How can a small helical protein hold on to a surface that is partly greasy and partly charged? The site on this target, a glyoxalase/bleomycin resistance protein/dioxygenase from Acidobacteriota, combines a strand and loop bearing nonpolar side chains with exposed backbone groups and nearby positive charges. A binder has to cover the nonpolar surface without leaving buried polar groups unpaired.

Target sequence: MSDALTFFEIPTVDIDRAGRFYEEVLQVKLTSIESGGEPMRLFPAPAPFIQGALVYREEQKPSMGGTLVYLRLLGDVDAAIARVKPAGGSVIMPKMTLSGVPGEFFCLRDTEGNLVGVHGA

Starting minibinder, 94 residues: SNSFDIDALRAFADDPYGDYSLEDWREIARSLLGLLEYLREKGKPLEPHEEQNISNLATAIVEADDEELEDLMLMSESKAAQVRAAVDQYDAAQ

Folding the sequences together gives this model.
Amino acid sequence: MSDALTFFEIPTVDIDRAGRFYEEVLQVKLTSIESGGEPMRLFPAPAPFIQGALVYREEQKPSMGGTLVYLRLLGDVDAAIARVKPAGGSVIMPKMTLSGVPGEFFCLRDTEGNLVGVHGA
Amino acid sequence: SNSFDIDALRAFADDPYGDYSLEDWREIARSLLGLLEYLREKGKPLEPHEEQNISNLATAIVEADDEELEDLMLMSESKAAQVRAAVDQYDAAQ
């Protein structure tokens, strides 16, 4: 096992709005659950992929600061970028590549105010 | 061609947190595109992935409306690093 990450959480103010945003941009379906009475929206994570969720907690607020996670995109990066603004977000860093890392990346601000990366490989 | 201002690009690369207006960012972006063309004409282009990243950035800025550009102005240190790579290549070509 060489993974440094086992789960991630993205905070929201309006979890339904956030869910619609990520479903549209990434072309995925999120799974709604509750954990300890708190709503969660799970990103798809067929084994062995790392799972994460959109969450709502009074003490966790969206921010452009802090840890930057890059969400997996299985589709075309240019198409995902084009869906960002219509879905209610904005592009913060346009499409780029990194030497020695396959695929393409971009960064967005979601409907909640989080800075989030997207990696299409 | 000479459609770039190397001193302005260097200043942005050194301190991207200055009071840059939307039009300053557009001028920086247009200047970057001119610099990429200059370097290509000189036979000293950046690495292909670096050139593509900078071209994507500059094009996104030039084509953005004001609202989009305000968001593209964020993460300015990361963008300054890309500008620095182009400026360094220019300096090496002199």

The structures here are computed, and every outcome is inferred from them rather than measured. Each mutant is built on, and compared with, the best design so far, called the reference. All substitutions are in the binder.

## Mutant 1

What does S76P, at the start of helix 5, do?

Prediction: It is expected to enhance affinity and becomes the reference. Neither serine nor proline makes steady contact with the target, but binder Ser78 now packs against target Met93. Proline restricts the backbone and often suits a helix's first turn, so it may help position its neighbors.

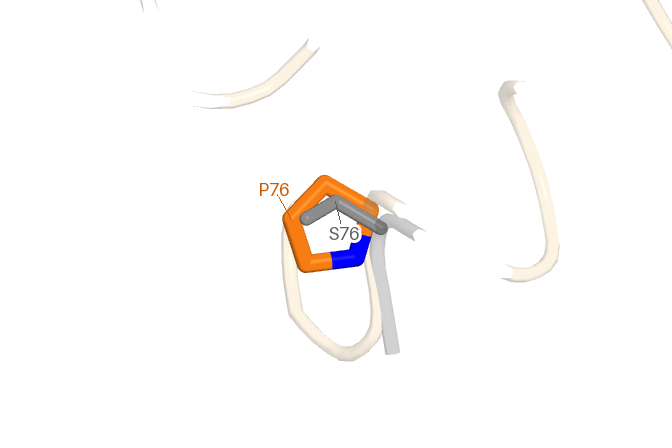
S76P, with no target residue close enough to draw; close-ups show the old side chain in gray, the new in orange and target residues in blue. Dashes in these pictures mark polar contacts in a single prediction; the text counts only contacts that most of the models share.

## Mutant 2

How does L74E, in the loop before helix 5, fare?

Prediction: It scores above the reference and is carried forward. Glutamate rests against target Ile92, as leucine did. Its carbon stem can preserve that packing while its negative tip may suit nearby target Arg109, although no steady salt bridge appears at this stage.

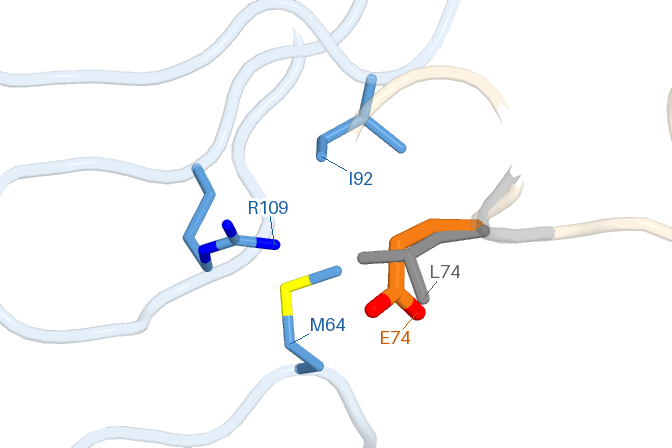
L74E with target Met64, Ile92 and Arg109.

## Mutant 3

What follows from L57V/E68D, which shortens side chains in helices 3 and 4?

Prediction: The pair is predicted to weaken binding. Val57 still meets target Pro94, and binder Leu72 gains packing there. Asp68 keeps the salt bridge to target Lys85 but no longer packs against it. Binder Asp65 also loses its bridge to Lys85, and Ser78 its packing on target Met93. Shorter reach may be the cause, but neither substitution can be singled out.

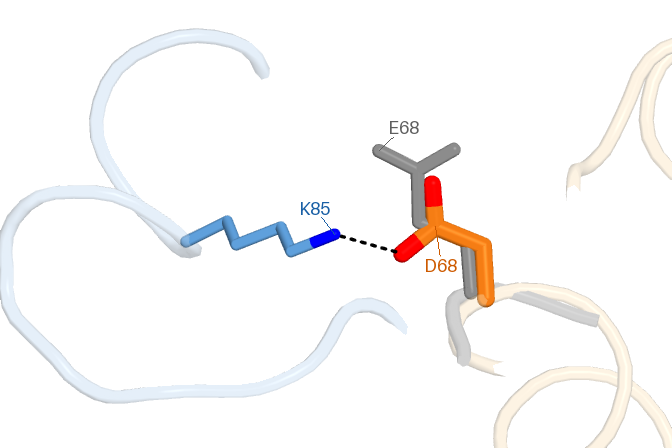
E68D with target Lys85.

## Mutant 4

What is the effect of Q52E in helix 3?

Prediction: Modelled binding is essentially unchanged, and the reference stays. Glutamine had no steady target contact. Glutamate brings a negative charge near target Glu104, but any repulsion seems too weak to matter.

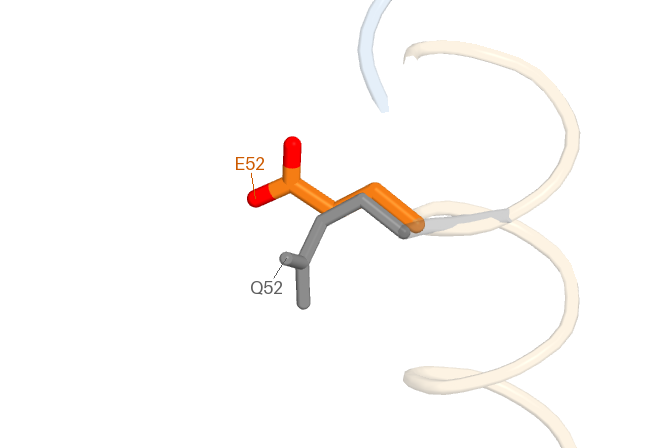
Q52E, with no target residue close enough to draw.

## Mutant 5

How does the loop substitution M75L compare?

Prediction: It scores level with the reference and is not adopted. Leucine covers target Ile92, Met93 and Leu115 just as methionine did, suggesting that this nonpolar patch accepts either greasy side chain.

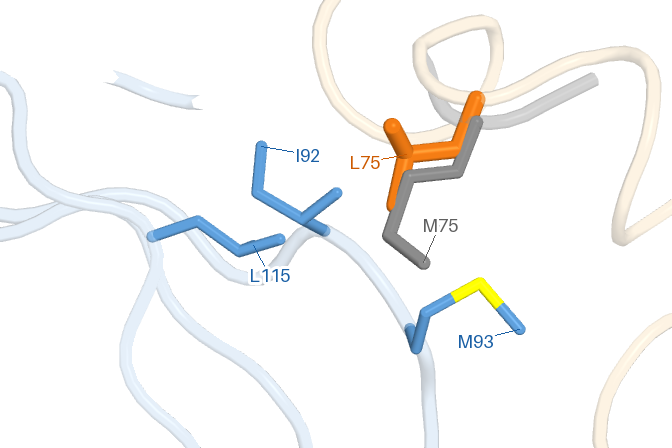
M75L with target Ile92, Met93 and Leu115.

## Mutant 6

What happens with E37A in helix 2?

Prediction: No real change in affinity is expected, so Glu37 stays. Neither side chain engages the target steadily, which probably explains why removing the charge matters so little.

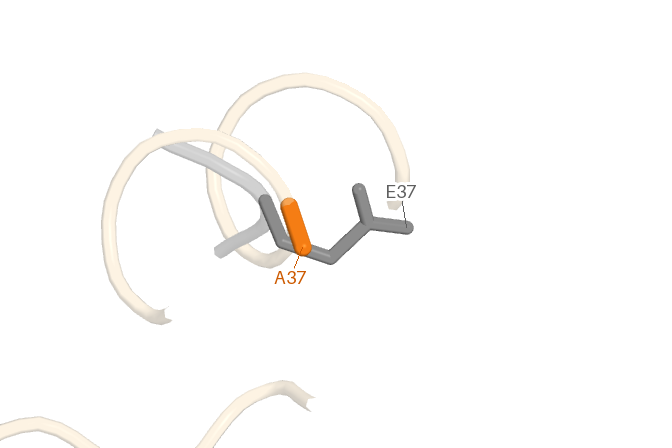
E37A, with no target residue close enough to draw.

## Mutant 7

What does H49S, in helix 3, do?

Prediction: It scores about the same as the reference and is set aside. Histidine lay against target Ser99, whereas the smaller serine only grazes target Thr97. The histidine contact apparently contributes little.

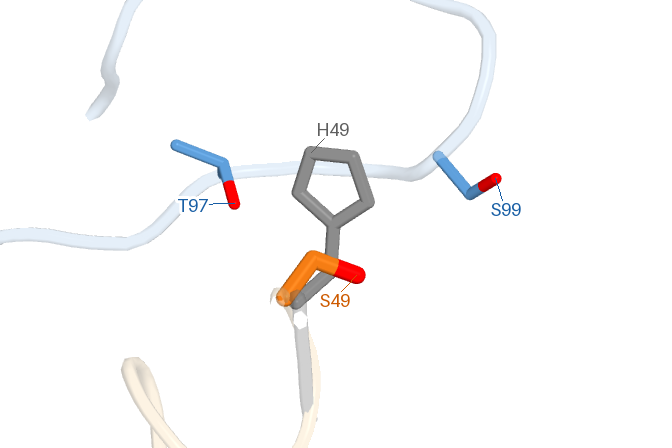
H49S with target Thr97 and Ser99.

## Mutant 8

How does D65Y, in the loop before helix 4, fare?

Prediction: It is expected to reduce affinity. Aspartate formed a salt bridge with target Lys85, and the neutral tyrosine finds no steady contact in its place. Losing the charge pair is the likely cost.

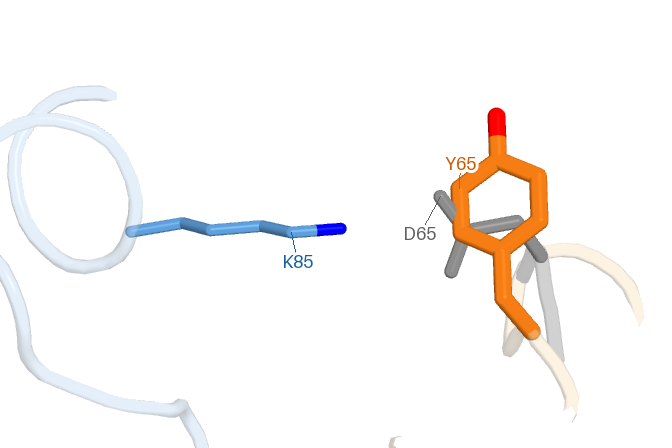
D65Y with target Lys85.

## Mutant 9

What comes of L72I, which swaps isomers in helix 4?

Prediction: The swap is predicted to impair binding. Leucine lightly touched target Val91, Ile92 and Pro94, while isoleucine settles on Pro94. Binder Asn53 gains a hydrogen bond to target Thr97, but binder Glu74 loses its packing on target Ile92, and Met75 on target Met93. Branching next to the backbone may shift the adjoining loop.

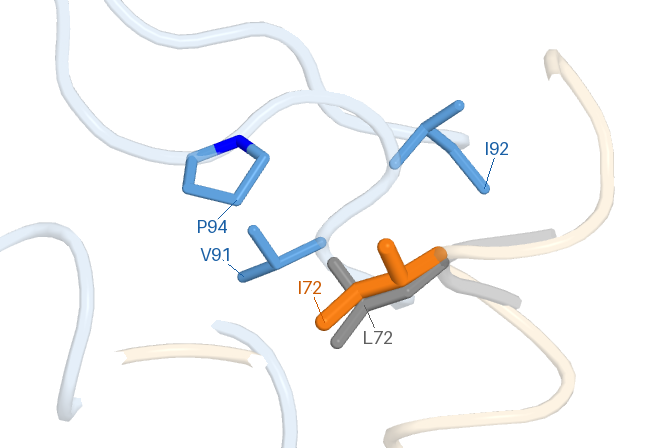
L72I with target Val91, Ile92 and Pro94.

## Mutant 10

How does E67R/D71F, both in helix 4, compare?

Prediction: It scores far below the reference. Glu67 brushed target Lys85, while arginine has no steady partner. Asp71 hydrogen-bonded to target Ser90 and formed a salt bridge with target Arg109. Phenylalanine packs against both, and target Ile92, but can make neither bond, and the extra Asn53 bond to target Thr97 does not compensate. Lost polar pairing and a more positive helix facing a positive surface could both contribute.

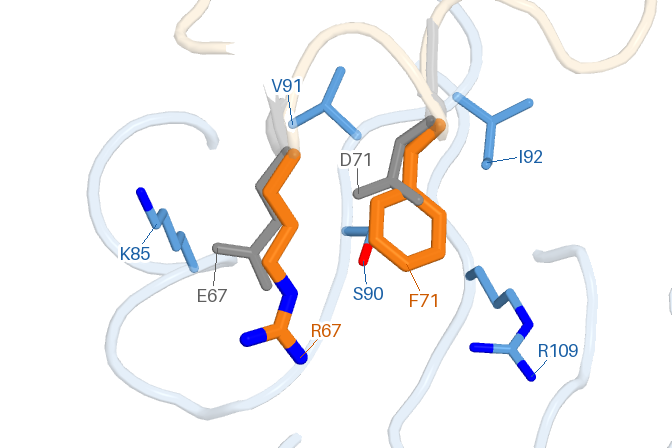
E67R/D71F with target Lys85, Ser90, Val91, Ile92 and Arg109.

## Mutant 11

What is the effect of K79A in helix 5?

Prediction: Binding is predicted to weaken sharply. Lysine hydrogen-bonded to the backbone of target Ile92 and lay along target Met93, and alanine does neither. Binder Leu57, Glu74 and Met75 lose packing on target Pro94, Ile92 and Met93, respectively, though binder Asn53, Asn56 and Leu72 gain contacts. This rearrangement suggests that the long, amine-tipped side chain anchors the interface.

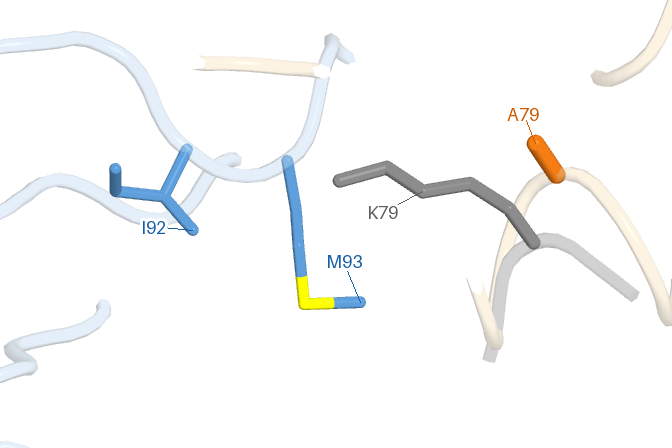
K79A with target Ile92 and Met93.

## Mutant 12

What follows from N56Y/D71N, in helices 3 and 4?

Prediction: Expected affinity hardly moves, and the pair is not kept. Tyr56 trades a hydrogen bond to the backbone of target Lys95 for packing on that residue. Asn71 retains the contacts with target Ser90 and replaces the salt bridge to target Arg109 with a hydrogen bond. Binder Asn53 and Leu72 gain contacts with target Thr97 and Pro94. Hydrogen bonding may suffice at position 71, unless the tyrosine masks a loss.

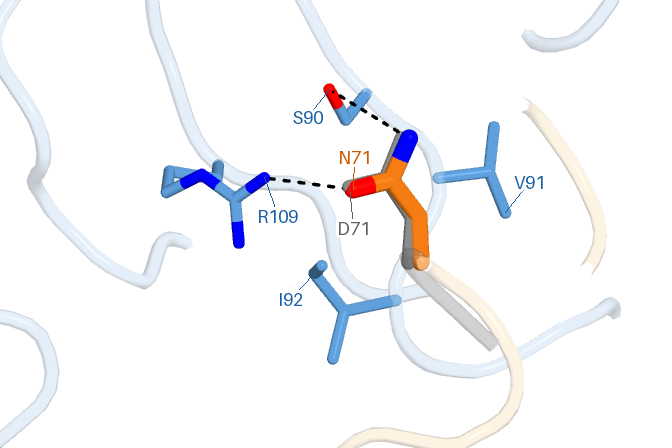
D71N with target Ser90, Val91, Ile92 and Arg109.

## Mutant 13

What does E68Q, in helix 4, do?

Prediction: It is expected to reduce affinity. Glutamine still packs against target Lys85 but cannot form the salt bridge, and the added Asn53 bond to target Thr97 does not make up for it. Since the two side chains are nearly the same size, charge is probably what counts.

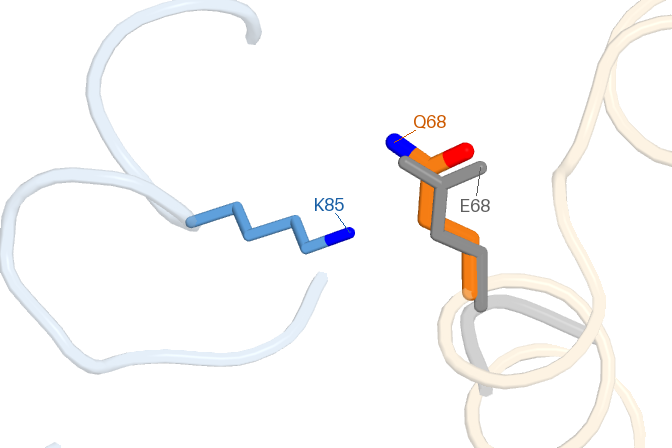
E68Q with target Lys85.

## Mutant 14

How does M75L/Q82V, in the loop and helix 5, fare?

Prediction: The pair is predicted to strengthen binding and becomes the reference. Leu75 holds target Ile92 and Leu115 but gives up Met93. Gln82 grazed target Met93, and valine grazes target Met96 instead. Binder Leu72 now packs on target Val91 and Pro94, and Asn53 adds its bond to target Thr97. M75L alone was neutral, so the gain seems to need Q82V, by itself or in combination, perhaps through subtle repacking.

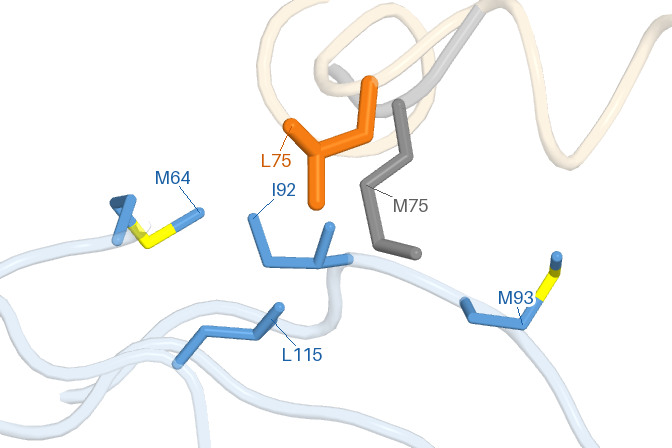
M75L with target Met64, Ile92, Met93 and Leu115.

## Mutant 15

What happens with S78Y in helix 5?

Prediction: It scores on a par with the reference, which stays. Serine only skims target Met93 in this reference, whereas tyrosine packs against it. The added contact brings no evident benefit.

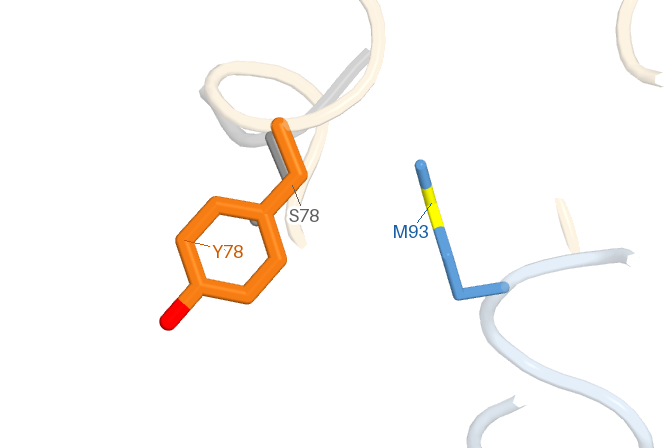
S78Y with target Met93.

## Mutant 16

What comes of D65A/D71V, in helix 4 and the loop before it?

Prediction: This mutant is predicted to impair binding. Ala65 loses the salt bridge to target Lys85. Val71 packs on target Ser90 and Ile92 but forfeits the bonds to Ser90 and Arg109. Binder Leu72 and Glu74 also slip off target Val91 and Ile92. Nonpolar contact seems a poor exchange for polar pairing, though the cost cannot be divided between the substitutions.

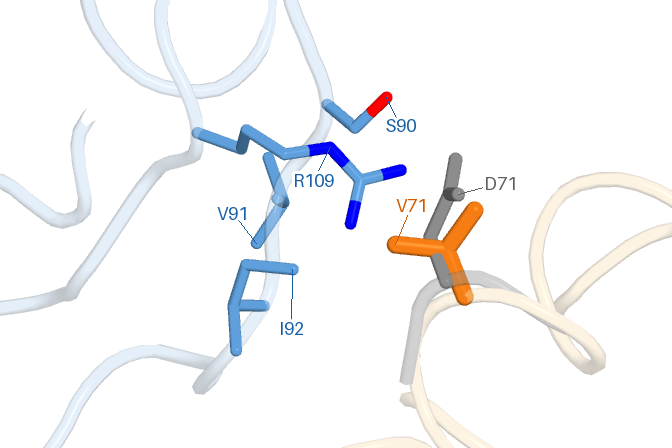
D71V with target Ser90, Val91, Ile92 and Arg109.

## Mutant 17

How does L72F, in helix 4, compare?

Prediction: It scores below the reference. Phenylalanine keeps leucine's contacts with target Val91 and Pro94 and adds Ile92, so lost contact is not the explanation. Taken with L72I, this suggests that leucine's shape fits best.

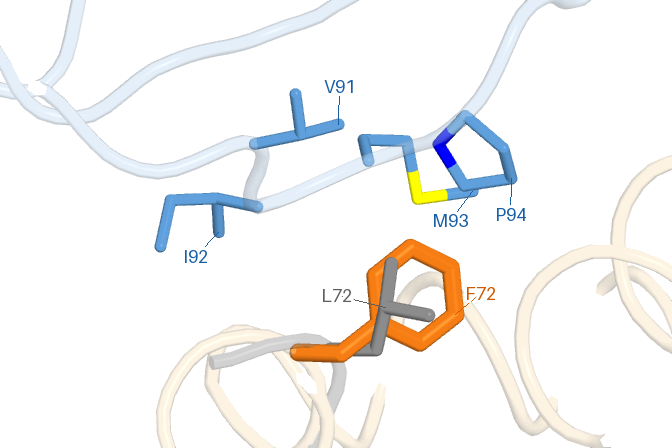
L72F with target Val91, Ile92, Met93 and Pro94.

## Mutant 18

What is the effect of L57Y in helix 3?

Prediction: A large drop in affinity is expected. Both side chains pack on target Pro94, so the contacts do not account for it. The bulkier ring may crowd the interface or the binder's own helices.

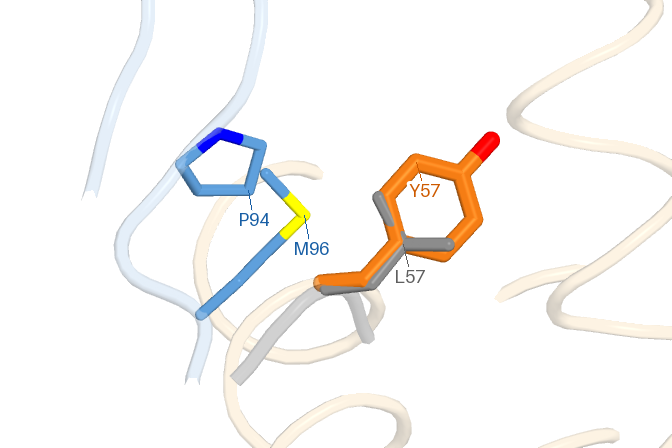
L57Y with target Pro94 and Met96.

## Mutant 19

What does S78E, in helix 5, do?

Prediction: Computed binding stays about the same, and serine remains. Glutamate turns a glancing contact with target Met93 into packing, as tyrosine did. The position appears tolerant of both size and charge.

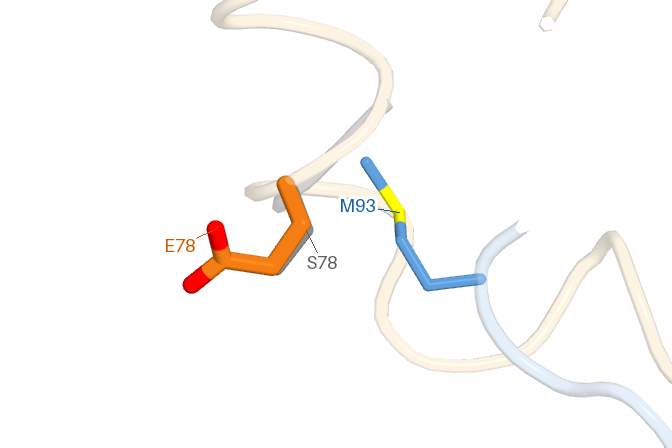
S78E with target Met93.

## The resulting design

The best design carries L74E/M75L/S76P/Q82V and scores far above the start, with a confidently predicted interface. In its model, binder Glu74 forms a salt bridge with target Arg109, and Glu67 with target Lys85.

Final sequence: SNSFDIDALRAFADDPYGDYSLEDWREIARSLLGLLEYLREKGKPLEPHEEQNISNLATAIVEADDEELEDLMELPESKAAVVRAAVDQYDAAQ

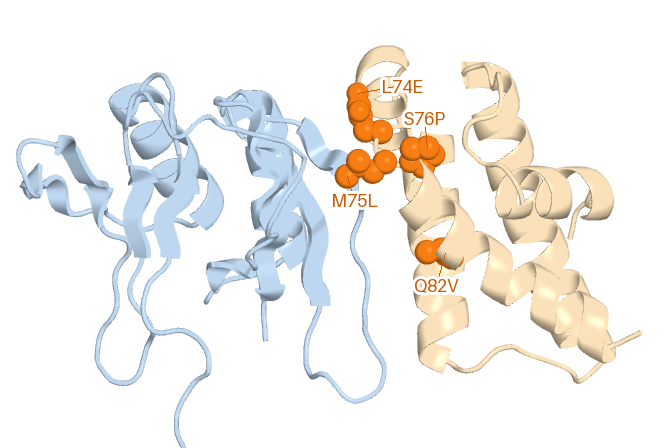
The final complex, with the target in pale blue, the binder in pale orange and side chains that differ from the start as orange spheres.

## What this target wants from a binder

The predictions favor a nonpolar center of moderately sized side chains: binder Leu57 and Ala60 on target Pro94, Leu72 on target Val91 and Pro94, and leucine or methionine at 75 on target Ile92 and Leu115. Beside them, binder Lys79 supplies the length to lie along target Met93 and an amine to bond with the Ile92 backbone.

Around this center, they favor binder Asp65 and Glu68 facing target Lys85, and Glu74 near target Arg109. Binder position 71 appears to need a polar partner for target Ser90 and Arg109, either aspartate or possibly asparagine, although it was only changed in pairs. Binder Asn53 and Asn56 bond to the backbone of the target loop. Pro76, and Val82 alongside Leu75, seem to help indirectly, while binder positions 37, 49, 52 and 78 tolerate the substitutions tried.

The predictions argue against aromatic rings at binder positions 57 and 72, isoleucine at 72, truncating Lys79, and removing the negative charge at 65 or 68. At this site, they favor matched shape and polar pairing over simply adding contact.